The target is an Lsr2 family protein from Corynebacterium.

Target sequence: MARREVTQYFDDLDNSLLADGDVNIIDFSIGGVDYTMELGPENKRKFDDAIAPFIAVARRATKRASGRKSTASSGNAARNKRIREWAHENNIAVSERGRISADVVEQFNKATNSRA

Starting binder sequence: SSVRISVDPNSDDDDDLNLLAAGAIIAGATVLLPSAKNPRTRRLLEEIIRRARDAYERIKRKLS

Folding the sequences together gives this model.
Amino acid sequence: MARREVTQYFDDLDNSLLADGDVNIIDFSIGGVDYTMELGPENKRKFDDAIAPFIAVARRATKRASGRKSTASSGNAARNKRIREWAHENNIAVSERGRISADVVEQFNKATNSRA
Amino acid sequence: SSVRISVDPNSDDDDDLNLLAAGAIIAGATVLLPSAKNPRTRRLLEEIIRRARDAYERIKRKLS
């Protein structure tokens, strides 16, 4: 007796049937609670367009500073890492350890807050 | 393919990235809400948005 099982996926928003190549999974985790959704291409595109600005900023941060640093100092480590990365890209001398000088921090703030 | 976005407002991890992640969850879930024809899915999206906003405000408070 031959038996064949077929798994079908549906878009969680509009209940449309999805082809095998059209299933897109979105996972959220907030405070340790997980949420998951399966979306077709159209709804996935809407989602991707909405999050694109956030992903672009996050991608720049992770691409430049993926290494973990053993932290002896408080919650300024991520900010200082971005400032050192920016300074290096702009050929500005900055210490590799310890406190970043006020002049460098000020230059970074001006550069990141300037808009045409 | 798949996307995973995680926020832990109680984590000591990178708060700037957690703030961005919370913002992304809010934006993404909000854009999908009008397409939700299933009442269960609508309530799920509303819950996600509510929790992501709460996480956003907690992280923002830590950074102030």
């Amino acid at each position: 007796m031959a038996r064949r099982e077929v798994t079908q996926y549906f878009d969680d928003l509009d209940n449309s049937l999805l082809a095998d190549g059209d299933v897109n999974i979105i996972d959220f985790s907030i405070g340790g609670v997980d949420y998951t959704m399966e979306l077709g291409p159209e709804n996935k595109r809407k989602f991707d367009d909405a999050i694109a600005p956030f992903i672009a900023v996050a991608r720049r941060a992770t691409k430049r500073a993926s290494g973990r640093k053993s932290t002896a100092s408080s919650g300024n480590a991520a900010r200082n890492k971005r400032i050192r990365e920016w300074a290096h890209e702009n050929n500005i001398a900055v210490s590799e350890r310890g406190r970043i000088s006020a002049d460098v921090v000020e230059q970074f703030n001006k550069a990141t807050n300037s808009r045409a | 393919s798949s996307v995973r976005i995680s926020v832990d407002p109680n984590s000591d991890d990178d708060d700037d990235l957690n703030l961005l992640a919370a913002g992304a969850i809010i934006a993404g879930a909000t854009v999908l809400l009008p397409s939700a024809k299933n009442p269960r899915t609508r309530r799920l999206l509303e819950e996600i948005i509510r929790r992501a906003r709460d996480a956003y405000e907690r992280i923002k408070r830590k950074l102030s």

All structures and binding outcomes here are computed predictions, with no experiments behind them.

The first design carries Ser2Asn and Leu20Ile, and predicted binding improves. Near the binder's N-terminus, Asn2 adds a hydrogen bond to the backbone of the target's Ile25, while Ser1 loses one to that residue. In the binder's first helix, Leu20 rested against the target's Val57 and Ala58, whereas the branched Ile20 meets Phe54 and Val57. Either mutation could account for the gain, and both enter the template, the best design so far.

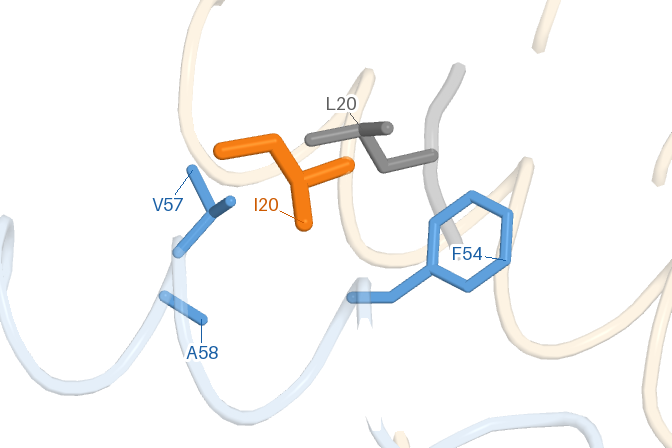
Leu20Ile beside the target's Phe54, Val57 and Ala58, with the old side chain gray, the new one orange and target residues blue. Each close-up shows one of several predicted models, with close polar atoms joined by dashes; the description keeps to bonds found in a majority of the models.

Adding Asp14Asn, Gly28Ala and Ser35Ala improves predicted binding. In the first helix, Ala28 sets a methyl group against the target's Phe47, which glycine only grazed, and alanine generally stabilizes helices better too. That may outweigh the loss of hydrogen bonds from Ser35 to the target's Lys46 and at the binder's N-terminus. Loop position 14 has no lasting contact either way. All three mutations join the template.

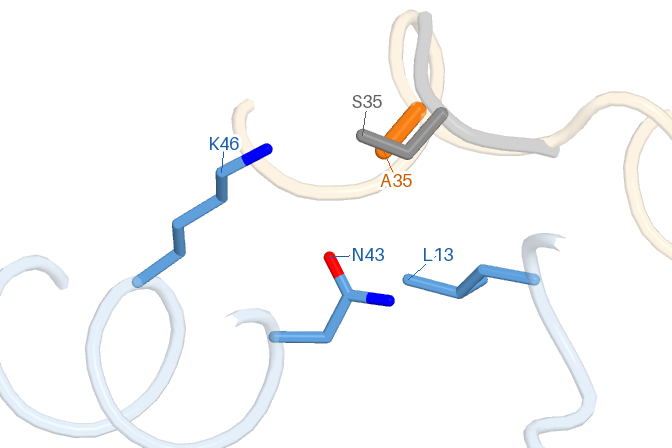
Ser35Ala with the target's Leu13, Asn43 and Lys46.

With Ser1Tyr and Gly23Ala, predicted binding falls sharply. Both replace residues that hardly reached the target: Tyr1 now lies against the target's Lys44 and pairs backbones with its Ile25, and Ala23, in the first helix, meets its Phe54. These added contacts do not explain the drop, and the template stays.

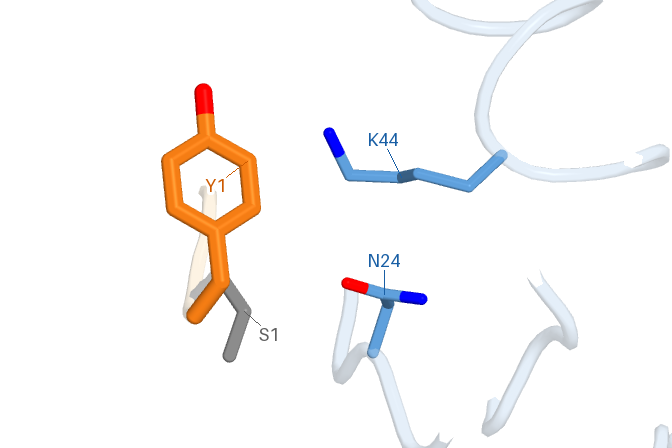
Ser1Tyr near the target's Asn24 and Lys44, with the old binder overlaid on the new pose.

Leu32Phe, Ala36Ser and Ala52Val together greatly reduce predicted binding. Phe32, in the first helix, keeps leucine's contacts with the target's Leu13 and Phe47 and adds Leu39. Val52, in the second helix, reaches the target's Ile30, while the loop residue Ser36 stays peripheral. However, the binder's Ile5, Ile25 and Val31 each lose a packing partner, suggesting that the extra bulk unseats its neighbors.

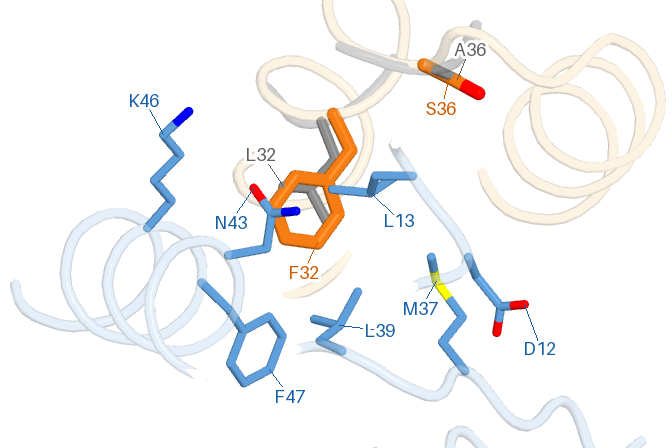
Leu32Phe and Ala36Ser among target residues including Leu13, Leu39 and Phe47, with the old binder overlaid on the new pose.

The next design combines Ile20Leu with Leu44Ala, and predicted binding is reduced. Returning to leucine gives up position 20's contact with the target's Phe54. In the second helix, Ala44 is too short to reach the target's Tyr35 as leucine did, and the binder's Glu47 stops packing on that ring too. Both mutations remove nonpolar contact, so either could be responsible.

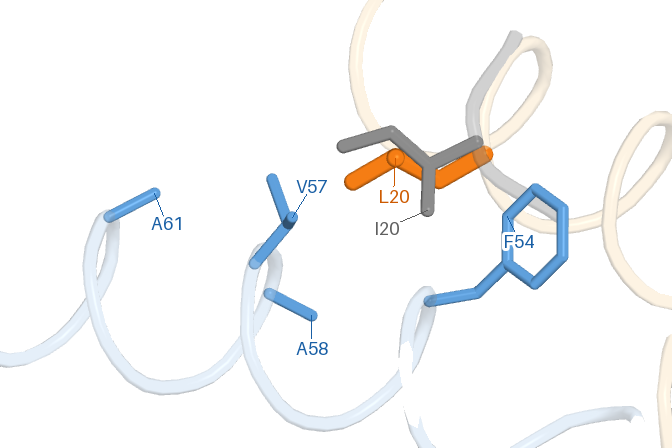
Ile20Leu facing the target's Phe54, Val57, Ala58 and Ala61.

Ala28Glu, Leu45Ala and Arg51Glu cause a steep drop in predicted binding, and the binder can no longer be placed reliably. Glu28 brings a charge to a spot that faced the target's Phe47, and Ala45 trims a nonpolar side chain in the second helix. Further along that helix, glutamate cannot donate the hydrogen bond that Arg51 gave to the backbone of the target's Ile30. These are plausible causes, but there is no dependable structure to check them against.

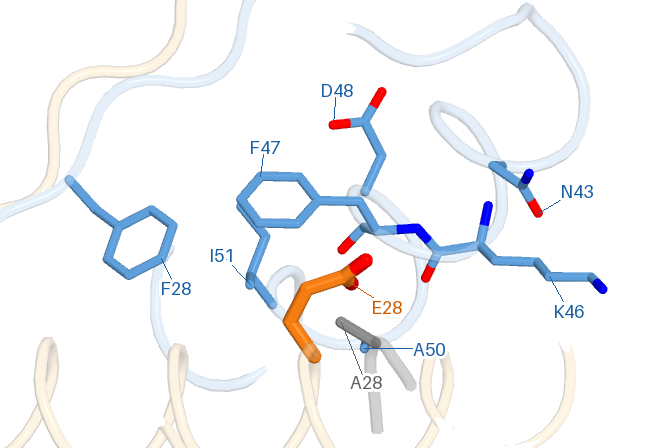
Ala28Glu with nearby target residues including Phe28, Phe47, Ala50 and Ile51.

Predicted binding is much reduced by Ser1Tyr, Arg4Tyr and Ala28Ile. Tyr1 gains hydrogen bonds to the target's Lys44 and Asp48, and Tyr4, in the binder's strand, lies on the target's Asp27 as arginine did. Ile28 extends beyond the target's Phe47 to Ala50 and Ile51, but the binder's Ile5 and Leu32 lose their contacts with the target's Phe28 and Phe47, respectively. Isoleucine may be too large here, wedging the surfaces apart.

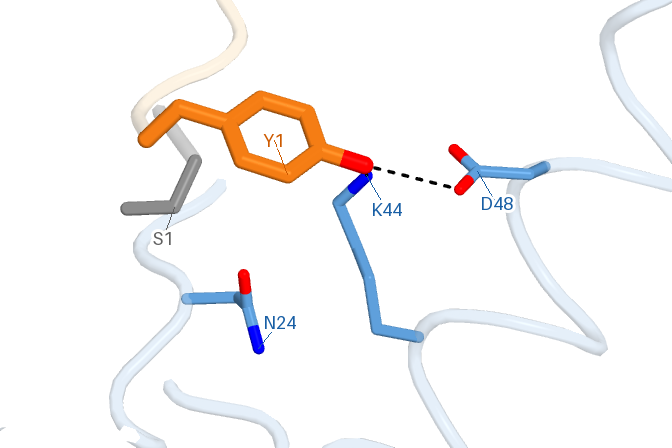
Ser1Tyr with the target's Asn24, Lys44 and Asp48, the old binder overlaid on the new pose.

Introducing Ser1Leu and Ile5Arg cuts predicted binding severely. Ile5 packed against the target's Phe28 and made backbone hydrogen bonds with its Asp27 and Ser29, pairing the binder's strand with the target's. Neither Arg5 nor Leu1 holds a steady contact, the binder shifts, and its Val3 comes unpaired too. The likeliest cause is a charged side chain aimed into a hydrophobic site.

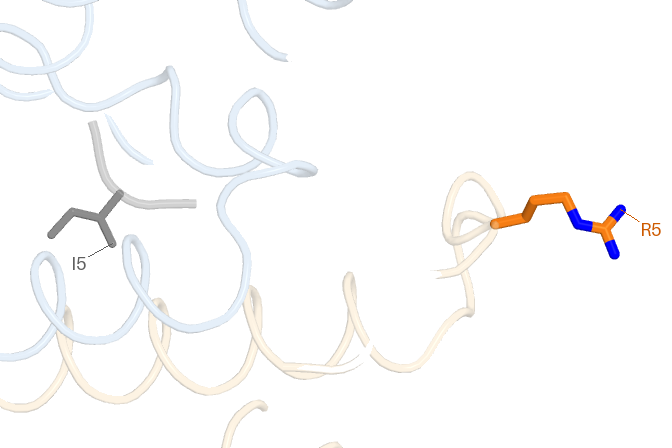
Ile5Arg with the old binder overlaid on the new pose and no target residue near enough to draw.

Ala27Arg and Ile48Val leave predicted binding essentially unchanged. In the first helix, Arg27 keeps alanine's contact with the target's Phe54 and adds Ala50, perhaps because its charged tip can reach water. In the second, the smaller Val48 still meets the target's Phe28 and Tyr35. The pair appears tolerated but is not carried forward.

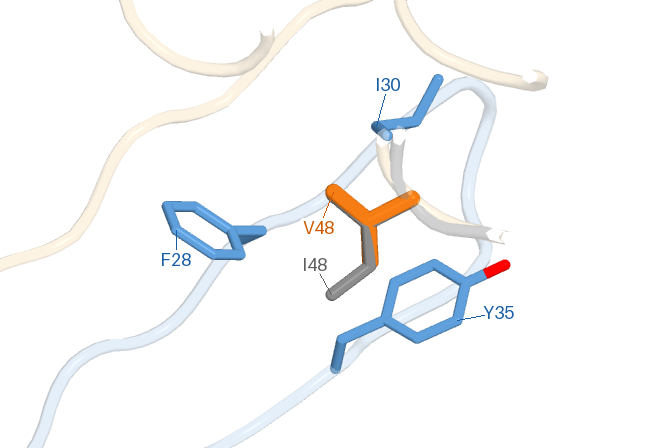
Ile48Val beside the target's Phe28, Ile30 and Tyr35, with the old binder overlaid on the new pose.

Three mutations in the second helix, Glu47Trp, Arg51Gln and Ala52Leu, lower predicted binding substantially. Glu47 and Arg51 both hydrogen-bonded to the target's Tyr35, and Arg51 also engaged its Ile30 and Val33. Trp47 only brushes the tyrosine, and the shorter Gln51 makes no steady contact. Leu52 reaches the target's Ile30 and the binder's Asn38 gains bonds, but these apparently cannot offset the lost polar network and weaker pairing at the binder's Val3.

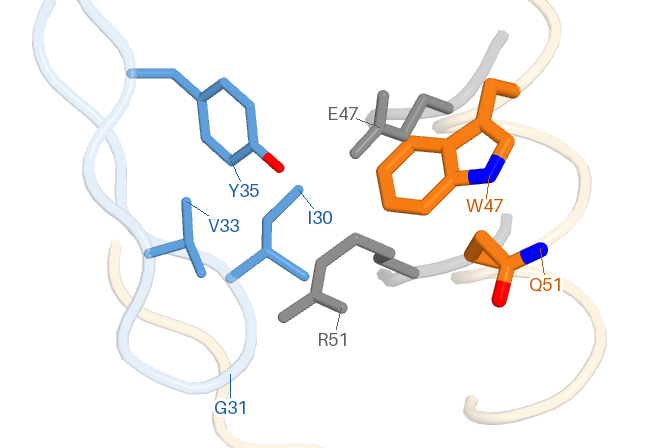
Arg51Gln and Glu47Trp around the target's Ile30, Gly31, Val33 and Tyr35.

Val3Gly with Asn38Gly reduces predicted binding. Val3 paired with the backbone of the target's Ile25 and Asp27 and packed on its Ile26 and Phe47. Glycine, flexible and a poor strand former, keeps none of this, and the binder's Ile5 loosens as well. The loop residue Asn38 had only glancing contacts to lose, so the strand mutation is the likelier cause.

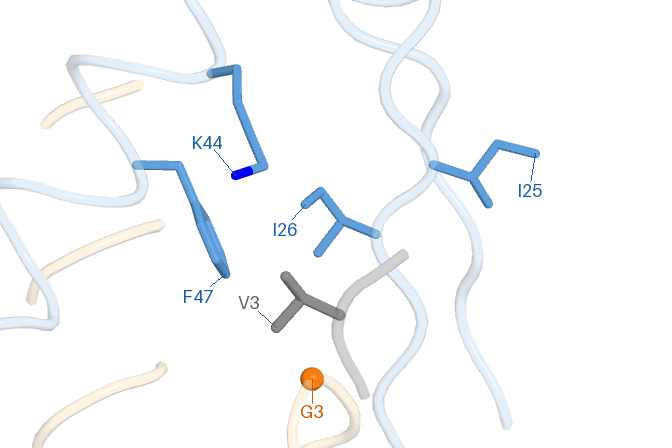
Val3Gly with the target's Ile25, Ile26, Lys44 and Phe47.

Ile25Met, Leu44Ile and Ile48Phe bring a large reduction in predicted binding. All three helix positions keep their target partners: Phe28 and Ile30 for Met25, Tyr35 for Ile44, and Phe28 and Tyr35 for Phe48, which adds Ile30. Yet the binder's Glu47 loses its hydrogen bond to the target's Tyr35, and Arg51 its bond to the Ile30 backbone. The reshaped side chains may push these polar partners out of line.

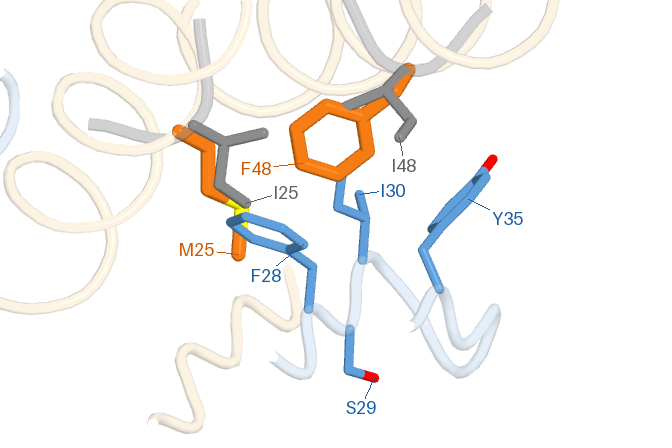
Ile48Phe and Ile25Met against the target's Phe28, Ser29, Ile30 and Tyr35.

With Pro9Met and Pro34Glu, predicted binding is improved. Met9, in the loop after the strand, lies on the target's Gly31 as proline did, and position 34 has no steady contact before or after. The gains appear elsewhere: the binder's Leu32 reaches the target's Leu39, Asn38 pairs backbones with Leu13, and Thr41 packs on Asp12. Removing rigid prolines, one of them within the first helix, may let the binder settle more closely. This design becomes the template.

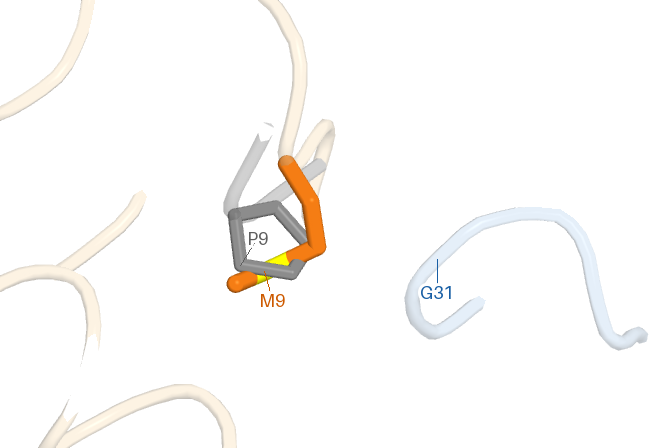
Pro9Met next to the target's Gly31.

Predicted binding drops steeply with Ile5Tyr, Thr41Ala and Arg51Tyr. Tyr5 keeps the strand pairing and adds the target's Ile26, while the binder's Val3 loses Ile26 and Phe47, as though crowded out. In the second helix, Ala41 cannot make threonine's hydrogen bond to the backbone of the target's Asp12. Tyr51 still touches the target's Ile30 but lacks arginine's bonds to that residue and Tyr35. Any of these losses could contribute.

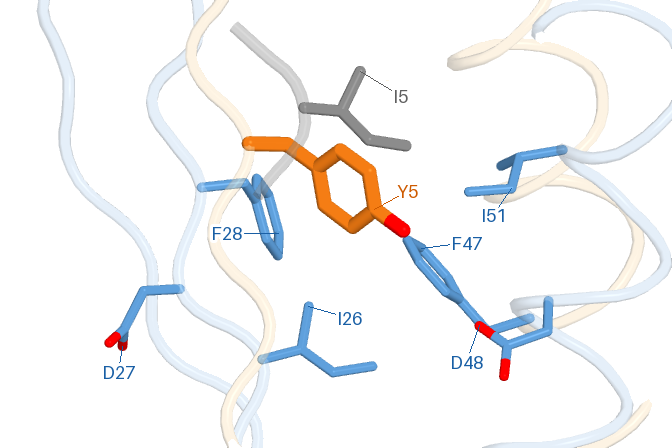
Ile5Tyr among target residues including Ile26, Phe28, Phe47 and Ile51.

Ile25Leu and Leu45Val, though chemically conservative, greatly reduce predicted binding. Leu25 still meets the target's Phe28 and Ile30, but the shorter Val45 only skims Met37, which leucine packed against. The binder's Val3 and Ile5 also lose packing, and Asn38 loses its backbone bond to the target's Leu13. Side-chain shape seems to matter here as well as hydrophobicity.

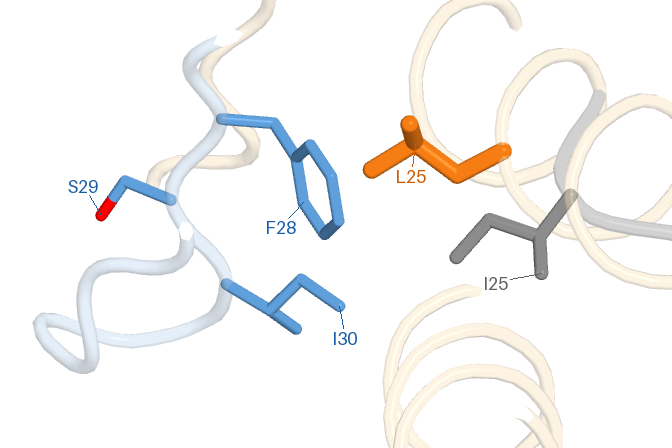
Ile25Leu facing the target's Phe28, Ser29 and Ile30.

After Asn2Val and Asp13Phe, predicted binding is about the same. Val2 trades hydrogen bonds with the target's Asn24 and Ile25 for packing on Ile25, while the binder's Ser1 picks up a bond to Asn24. Phe13 gives up a loop salt bridge to the target's Lys69. These peripheral polar contacts seem dispensable, and the template is kept.

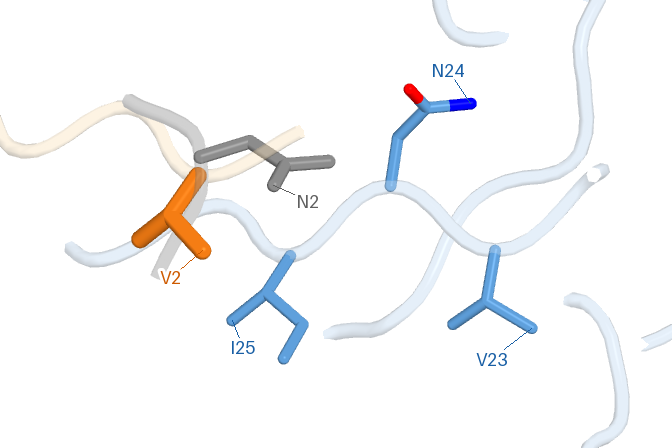
Asn2Val beside the target's Val23, Asn24 and Ile25.

Pairing Ile5Tyr with Ala36Gly leaves predicted binding much reduced. Tyr5 again reaches the target's Ile26, and again the binder's Val3 loses Ile26 and Phe47. The repeat suggests that the ring crowds its strand neighbor. Gly36 also gives up alanine's packing on the target's Leu13, so tyrosine cannot take all the blame.

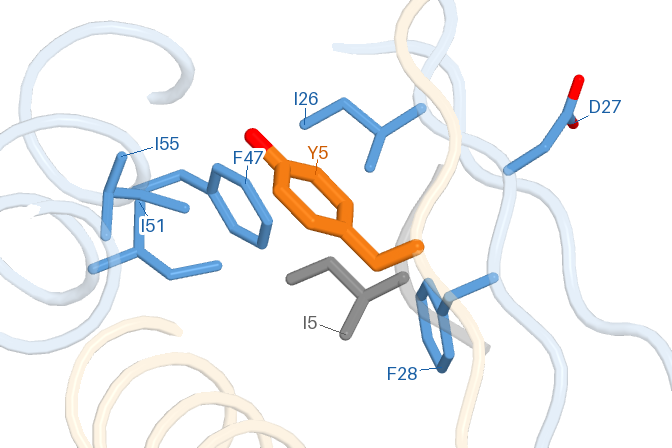
Ile5Tyr with target residues including Ile26, Phe28, Phe47 and Ile55.

Leu32Trp and Ile48Glu sharply reduce predicted binding, leaving no reliable placement for the binder. Leu32 fitted among the target's Leu13, Leu39 and Phe47, where tryptophan is probably too large. Ile48 lay against the target's Phe28 and Tyr35, where burying a charge would be costly. Their separate effects are unknown.

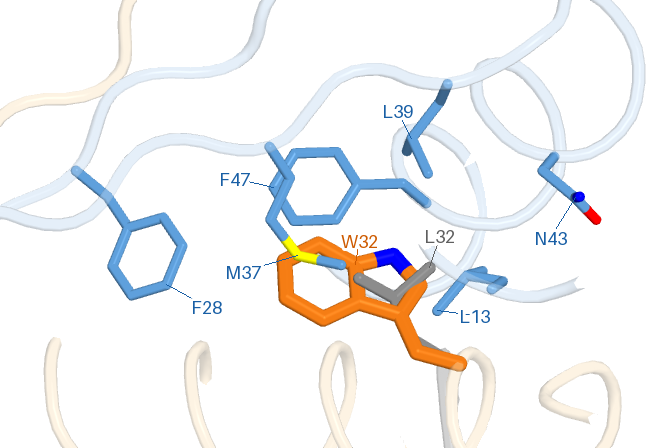
Leu32Trp among target residues including Leu13, Met37, Leu39 and Phe47.

The best design overall carries Ser2Asn, Pro9Met, Asp14Asn, Leu20Ile, Gly28Ala, Pro34Glu and Ser35Ala. Its interface is confidently modelled, and its predicted binding is greatly improved over the start.

Final binder sequence: SNVRISVDMNSDDNDDLNLIAAGAIIAAATVLLEAAKNPRTRRLLEEIIRRARDAYERIKRKLS

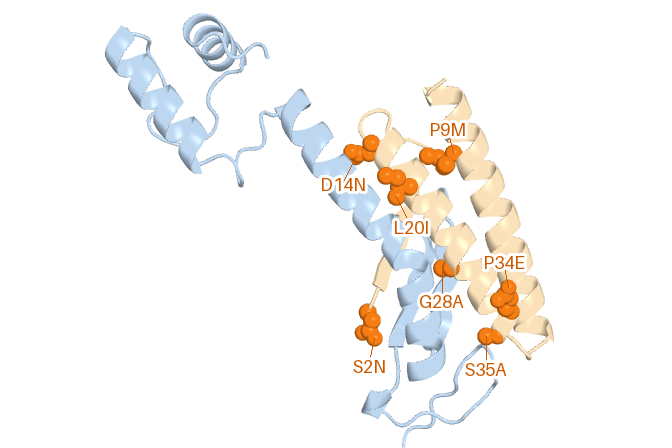
The final complex, with the target pale blue, the binder pale orange and side chains that differ from the start as orange spheres.

For this target, the predictions favor a binder strand that pairs along the target's Ile25 to Gly31, with Val3 and Ile5 turning compact, branched side chains toward the target's Ile26, Phe28 and Phe47. They favor binder helices with closely fitted nonpolar residues: Ile20 at the target's Phe54, Ile25 at Phe28 and Ile30, a small Ala28 and medium-sized Leu32 at Phe47, Leu45 at Met37, and Leu44 with isoleucine or valine at 48 against Tyr35. The preferred polar contacts run from the binder's Glu47 and Arg51 to the target's Tyr35, and from Arg51 and Thr41 to the backbone of its Ile30 and Asp12, respectively. Binder positions 2, 13 and 27 look more permissive, and replacing the prolines at 9 and 34 together is favored.

Because every design changes several residues, the cautions are inferences. The predictions disfavor charges at binder positions 5, 28 and 48, aromatic rings at 5, 32 and 48, glycine in the strand, and replacement of Arg51. They also argue against adding bulk just to gain contact, since a larger side chain here often gains a partner while its neighbors lose theirs.